Sequential edits to a minibinder against platelet-activating factor acetylhydrolase IB subunit alpha1

The target is platelet-activating factor acetylhydrolase IB subunit alpha1.

Target sequence: MNAEDPNPAATPTPCEDIQGDGRWMSLHQRFVSDSKDKEPEVLFVGDSLIQLMHQFGIWRQLFSPLHALNFGVGGDATQHVLWRLSNGELDNISPKVVVLWVGTNNHGHNPEQICNGILAIIQVIKNKLPNAQTLVLGLLPRGKMPNPLRERNAKVNQLVQEAVSSLPHQHCFDVSSYA

Starting binder sequence: MSEETRKELIEYIRLSLKVMALGYGGLSEEERKRFEELEREFEKKFASDTKEERRDALLEFIRQVR

Every structure and binding outcome described here is a prediction drawn from a modelled interface, and none has been measured.

In trial 1, the binder edit p.Ile62His gives a large loss of predicted affinity. In the starting design, Ile62 on helix 3 rests against target Val97 and His171, and its backbone forms a hydrogen bond to His171. With histidine, the binder cannot be placed on the target with confidence. A polar ring may be a poor substitute for an aliphatic side chain beside Val97. The starting design remains the incumbent, the best design so far and the basis for the next trial.

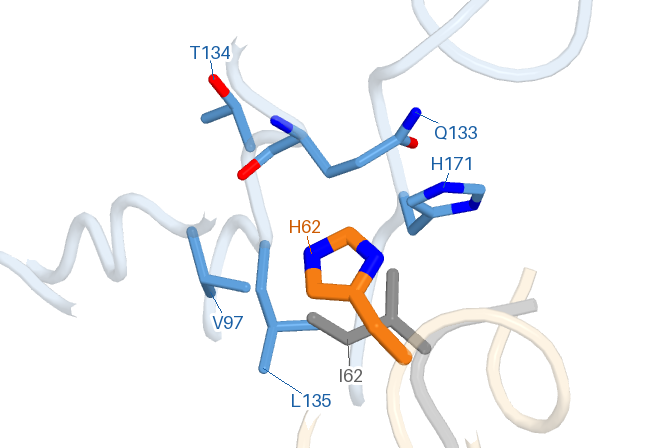
The p.Ile62His edit, with the old side chain in gray, the new one in orange, and target Val97, Gln133, Leu135 and His171 in blue. In every panel, a dashed line is a polar contact in that particular model; the text counts only contacts that most of the models share.

In trial 2, the binder carrying p.Phe35Tyr and p.Ile62Ala is predicted to bind far less well than the incumbent. Phe35 on helix 2 lies against target Ile58, whereas Tyr35 finds no stable partner. Ala62 loses target Val97 and only grazes His171. Although binder Ala21 and Phe61 pick up contacts, both edits remove hydrophobic packing, and either could account for the loss.

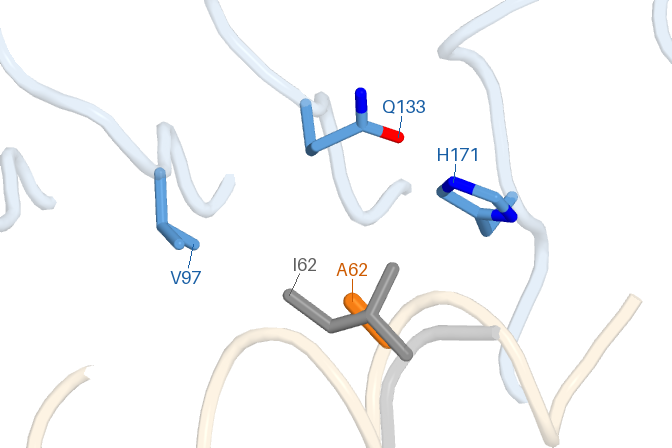
The p.Ile62Ala edit with target Val97, Gln133 and His171.

In the model for trial 3, p.Leu17His appears to leave the binder much worse at binding. Leu17 on helix 1 contacts target Phe173. His17 instead meets target Trp59, Trp101 and Val175 and hydrogen bonds to Trp59. Its neighbours also rearrange: binder Ile13 trades target Leu62 for Phe173, and binder Ala21 loses target Trp101 and Val175. The new hydrogen bond apparently does not compensate for disturbing how the helix sits.

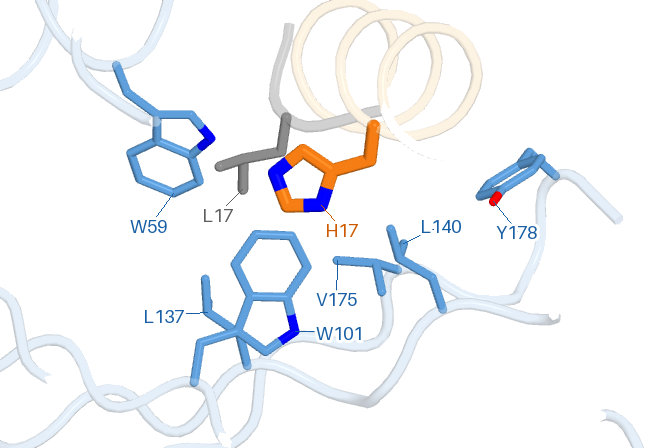
The p.Leu17His edit, with the old binder superposed on the new pose, near target Trp59, Trp101 and Val175.

For p.Ala21Lys with p.Phe46Tyr, in trial 4, the predicted outcome is a large loss of affinity. Ala21 on helix 1 fits against target Trp101 and Val175, and Phe46 on helix 2 touches target Leu62. The variant has no reliable placement. A long, charged lysine is plausibly hard to accommodate where a methyl group meets a hydrophobic surface, but its effect cannot be separated from that of the tyrosine.

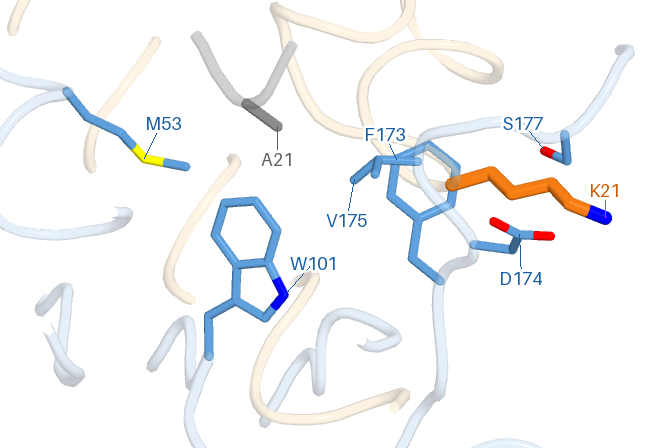
The p.Ala21Lys edit, with the variant superposed on the earlier pose, near target Met53, Trp101 and Val175.

In silico, p.Arg14Leu with p.Arg55Tyr (trial 5) should lower affinity. On helix 1, Leu14 keeps the arginine's contact with target Phe173 and exchanges Ala179 for Tyr178. On helix 3, Arg55 lies against target Glu41 and Lys96 and forms a salt bridge with Glu41, while Tyr55 retains only Lys96. Binder Leu59 also loses target Val97, and binder Ile62 loses its backbone hydrogen bond. A loosened helix 3 may contribute, although neither edit is tested alone.

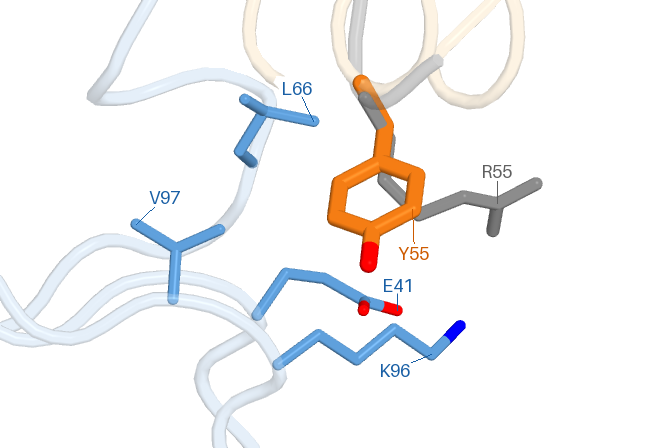
The p.Arg55Tyr edit with target Glu41, Leu66, Lys96 and Val97.

As modelled in trial 6, p.Phe61Tyr is a loss for binding. Phe61 on helix 3 sits against target Phe173, which Tyr61 scarcely reaches. Binder Arg14 and Leu17 lose their contacts with the same ring. The added hydroxyl seems to unsettle a cluster in which both helices meet Phe173.

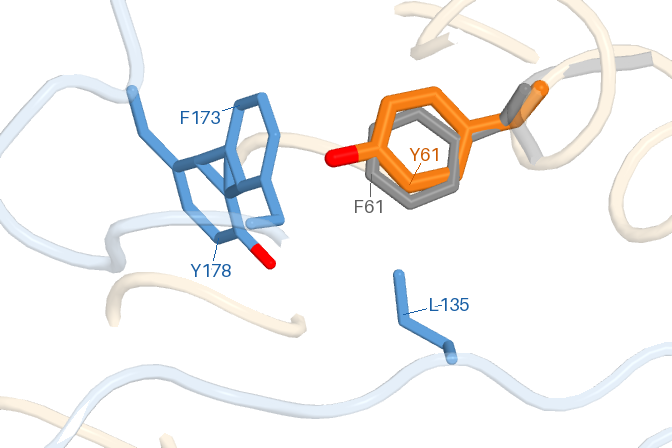
The p.Phe61Tyr edit with target Leu135, Phe173 and Tyr178.

In trial 7, p.Tyr24Trp gives a loss of predicted affinity. Tyr24, in the loop after helix 1, leans on target Phe56, but the larger tryptophan makes no lasting contact. Elsewhere, binder Tyr12 gains a hydrogen bond to the backbone of target Ile58, and binder Glu43 gains a salt bridge with target Arg60. These mixed changes do not clearly explain the decline.

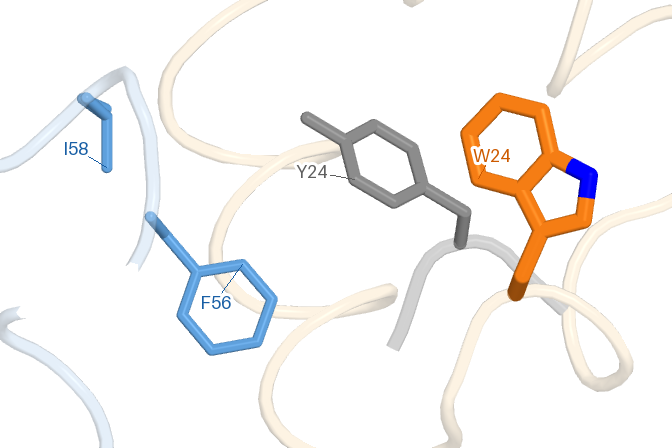
The p.Tyr24Trp edit with target Phe56 and Ile58.

In trial 8, the binder carrying p.Leu58Tyr is expected to fall far short of the incumbent in binding. Leu58 on helix 3 contacts Val97 on a target strand, and the tyrosine variant yields no trustworthy pose. A bulky ring with a polar tip probably fits poorly where the helix lies against this hydrophobic surface.

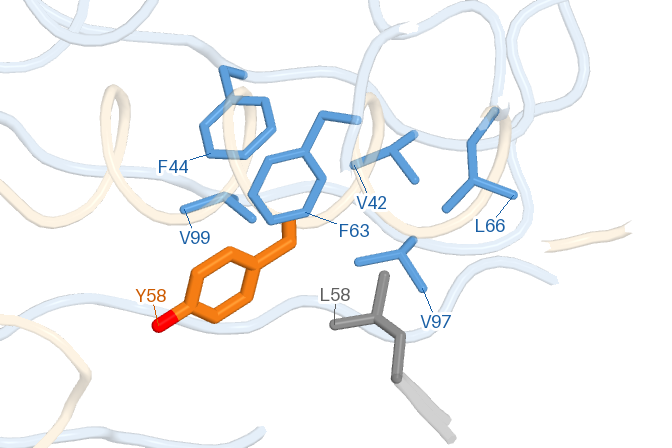
The p.Leu58Tyr edit, with the variant superposed on the earlier pose, near target Val42, Phe44, Phe63 and Val97.

In the model for trial 9, p.Tyr24Thr appears to leave binding about where it was. Like tryptophan, threonine gives up the loop's contact with target Phe56. That contact therefore seems dispensable, and the penalty in trial 7 more likely reflects something particular to tryptophan, perhaps its bulk. The edit is not retained.

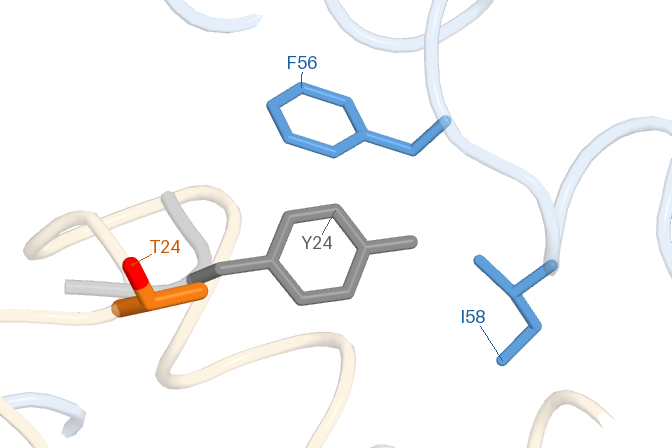
The p.Tyr24Thr edit with target Phe56 and Ile58.

For p.Arg55Lys, in trial 10, the predicted outcome is a large loss of affinity. Lysine preserves the positive charge that pairs Arg55 with target Glu41, yet the variant cannot be positioned reliably. Charge alone appears insufficient here. Shape or hydrogen bond geometry may matter, but there are no dependable new contacts to confirm this.

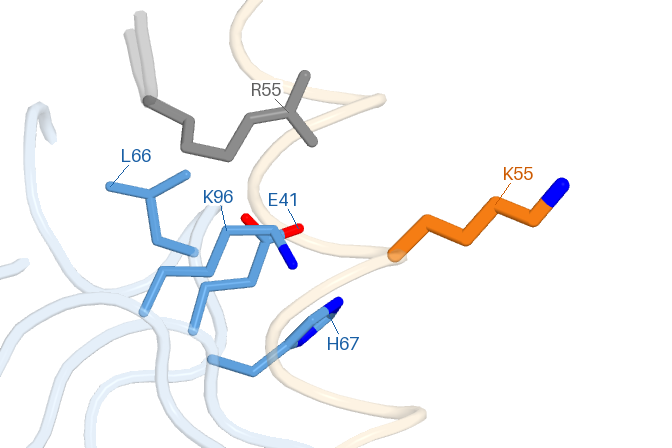
The p.Arg55Lys edit, with the variant superposed on the earlier pose, near target Glu41, Leu66, His67 and Lys96.

In silico, p.Val19Asn with p.Arg55His (trial 11) should reduce affinity. Val19 on helix 1 contacts target Phe56 and Ile58, whereas the polar Asn19 only brushes Phe56. His55 keeps target Lys96 but loses Glu41. As in trial 5, binder Leu59 leaves target Val97, and the backbone hydrogen bond from binder Ile62 disappears. The recurrence suggests that a ring at position 55 disturbs helix 3, though the asparagine may also contribute to the loss.

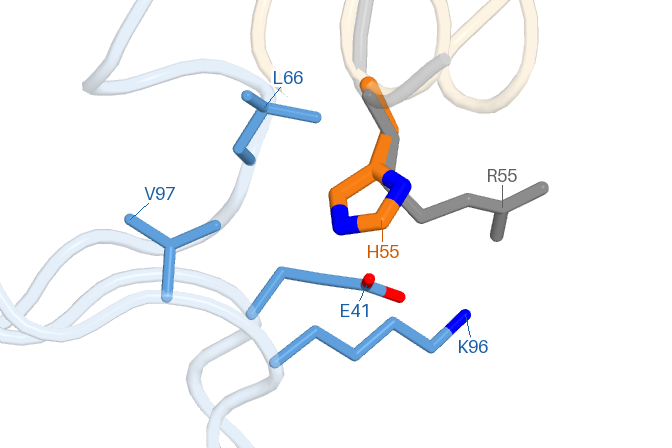
The p.Arg55His edit with target Glu41, Leu66, Lys96 and Val97.

As modelled in trial 12, p.Leu22Met with p.Ile62Val is a gain for binding. Met22 on helix 1 keeps the leucine's contacts with target Leu140 and Val175 and extends to Ser176. Val62 preserves the packing against target Val97 and His171, along with the backbone hydrogen bond, and adds Leu135. Nearby, binder Leu59 gains target Lys96, and binder Val65 moves from target Phe173 to His171. Both edits seem to refine the fit while staying hydrophobic, and neither can be credited alone. Both are carried forward in the new incumbent.

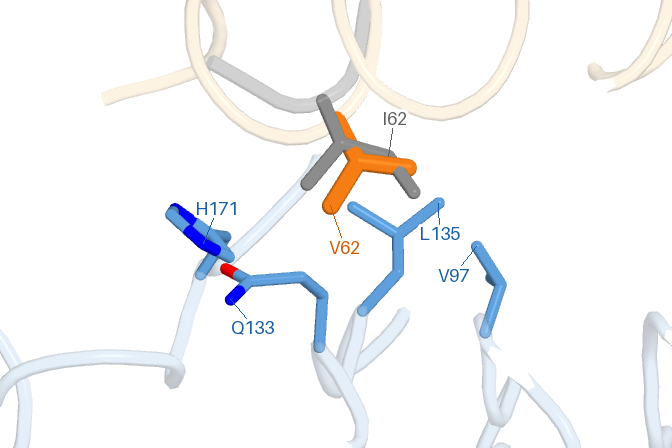
The p.Ile62Val edit with target Val97, Gln133, Leu135 and His171.

In trial 13, p.Leu59Ile gives approximate parity in predicted affinity. Leu59 on helix 3 touches target Lys96, Val97 and Gln133. Ile59 keeps only Lys96, while binder Val65 regains target Phe173. The lost contacts may be minor or offset by that gain. The incumbent keeps leucine.

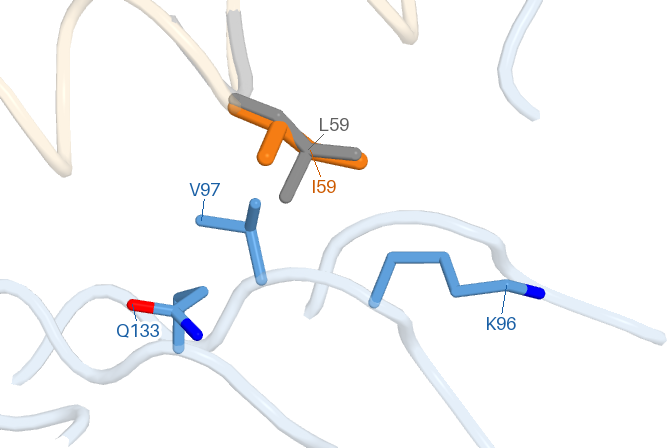
The p.Leu59Ile edit with target Lys96, Val97 and Gln133.

In trial 14, the binder carrying p.Val62Gln is predicted to underperform the incumbent by a wide margin. Gln62 holds none of the valine's contacts with target Val97, Leu135 and His171, and the pose shifts. The disruption reaches helix 1, where binder Lys18, Val19 and Met22 lose target Val175, Ile58 and Leu140, respectively. Together with the histidine and alanine variants, this suggests that a branched aliphatic side chain at position 62 helps seat the whole binder.

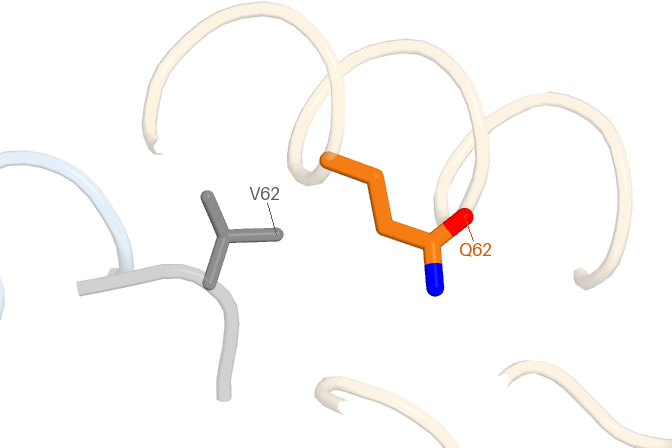
The p.Val62Gln edit, with the old binder superposed on the new pose and no target residue near enough to be drawn.

In the model for trial 15, p.Leu17Val with p.Glu39Arg appears to make binding much weaker. In the incumbent, Leu17 contacts target Phe44 and Phe173, while Glu39 on helix 2 only skims target Gln61. No credible pose emerges for the variant. Valine may be too short to reach the two aromatic rings, although an effect of the charge reversal cannot be excluded.

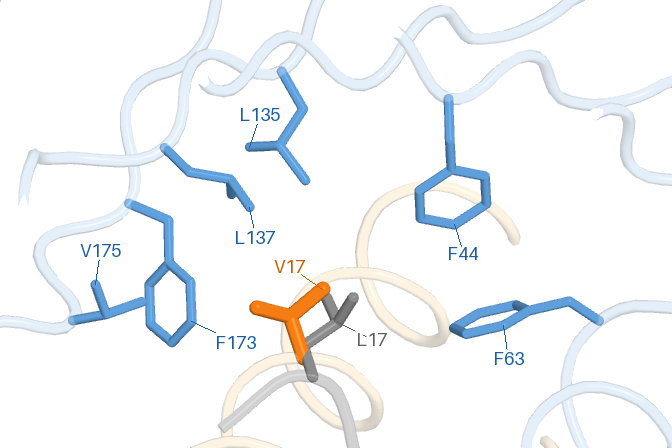
The p.Leu17Val edit with target Phe44, Phe63, Leu135 and Phe173.

For p.Leu58Phe, in trial 16, the predicted outcome is a loss of affinity. Phe58 meets the same target residues as the incumbent's leucine, namely Val42, Phe63 and Val97, but binder Tyr12 loses its hydrogen bond to target Gln61. The local contacts do not explain the result. Since tyrosine also fares poorly here, an aromatic ring may crowd a space better suited to leucine.

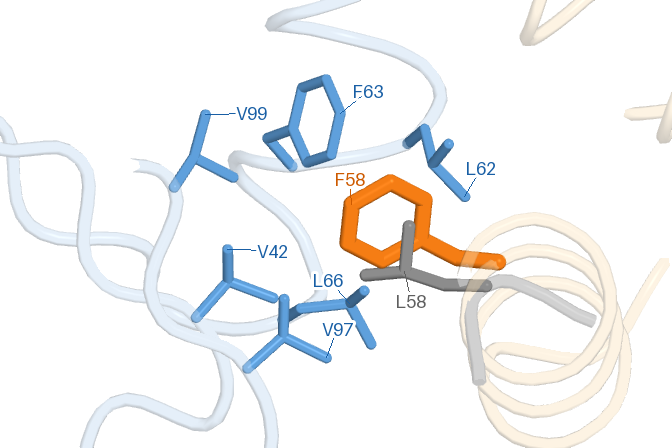
The p.Leu58Phe edit with target Val42, Phe63, Leu66 and Val97.

In silico, p.Arg55Thr (trial 17) should raise affinity. Thr55 stays against target Glu41 and Lys96 and replaces the salt bridge with a hydrogen bond to Glu41. Binder Arg54 gains a hydrogen bond to the backbone of target Leu62 and releases Pro65. On helix 2, binder Phe42 picks up target Gln61, while binder Phe46 loses Gln61 and Leu62. The salt bridge thus appears unnecessary, and a short side chain that still engages Glu41 may let helix 3 settle more favorably. The edit is retained.

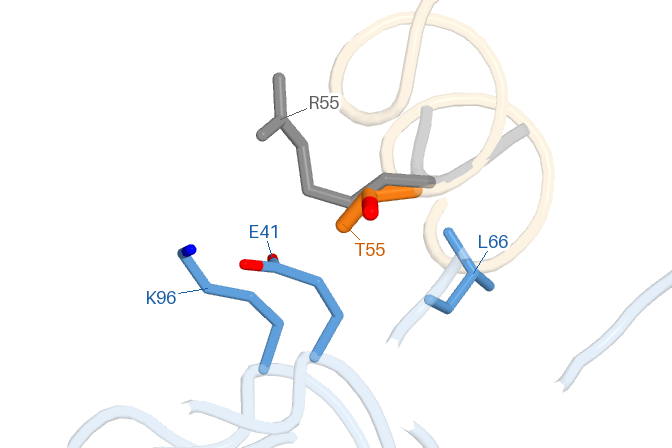
The p.Arg55Thr edit with target Glu41, Leu66 and Lys96.

The best design overall carries p.Leu22Met, p.Arg55Thr and p.Ile62Val. Its interface is modelled with confidence, and it is predicted to bind far better than the starting design.

Final binder sequence: MSEETRKELIEYIRLSLKVMAMGYGGLSEEERKRFEELEREFEKKFASDTKEERTDALLEFVRQVR

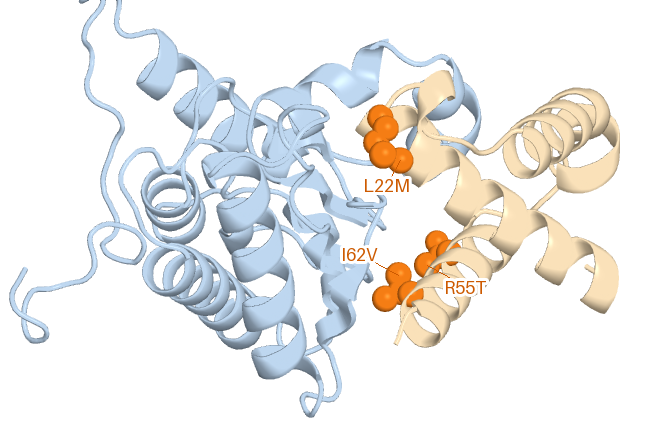
The final complex, with the target in pale blue, the binder in pale orange, and the side chains that differ from the start as orange spheres.

The predictions favor a binder that lays closely fitted hydrophobic side chains from helices 1 and 3 across this target. On helix 1, they favor leucine at position 17 against target Phe44 and Phe173. The best design also has a small Ala21 against target Trp101 and Val175, Val19 against target Phe56 and Ile58, and Met22 against target Leu140, Val175 and Ser176, although these positions are tested only in paired edits. On helix 3, the preferences are leucine at 58 against target Val42 and Val97, phenylalanine at 61 against target Phe173, and a branched aliphatic residue such as valine at 62 against target Val97, Leu135 and His171.

Among the polar contacts, the predictions favor threonine at binder position 55, hydrogen bonded to target Glu41. The unedited binder residues Tyr12 and Arg54 supply further hydrogen bonds around target Gln61. Binder positions 24 and 59 allow some latitude, accepting threonine and isoleucine, respectively. The predictions disfavor histidine at 17, histidine or glutamine at 62, aromatic rings at 58, tyrosine at 61, tryptophan at 24 and lysine at 55. With less certainty, the paired edits also argue against valine at 17, a polar or charged residue at 19 or 21, a ring at 55 and alanine at 62.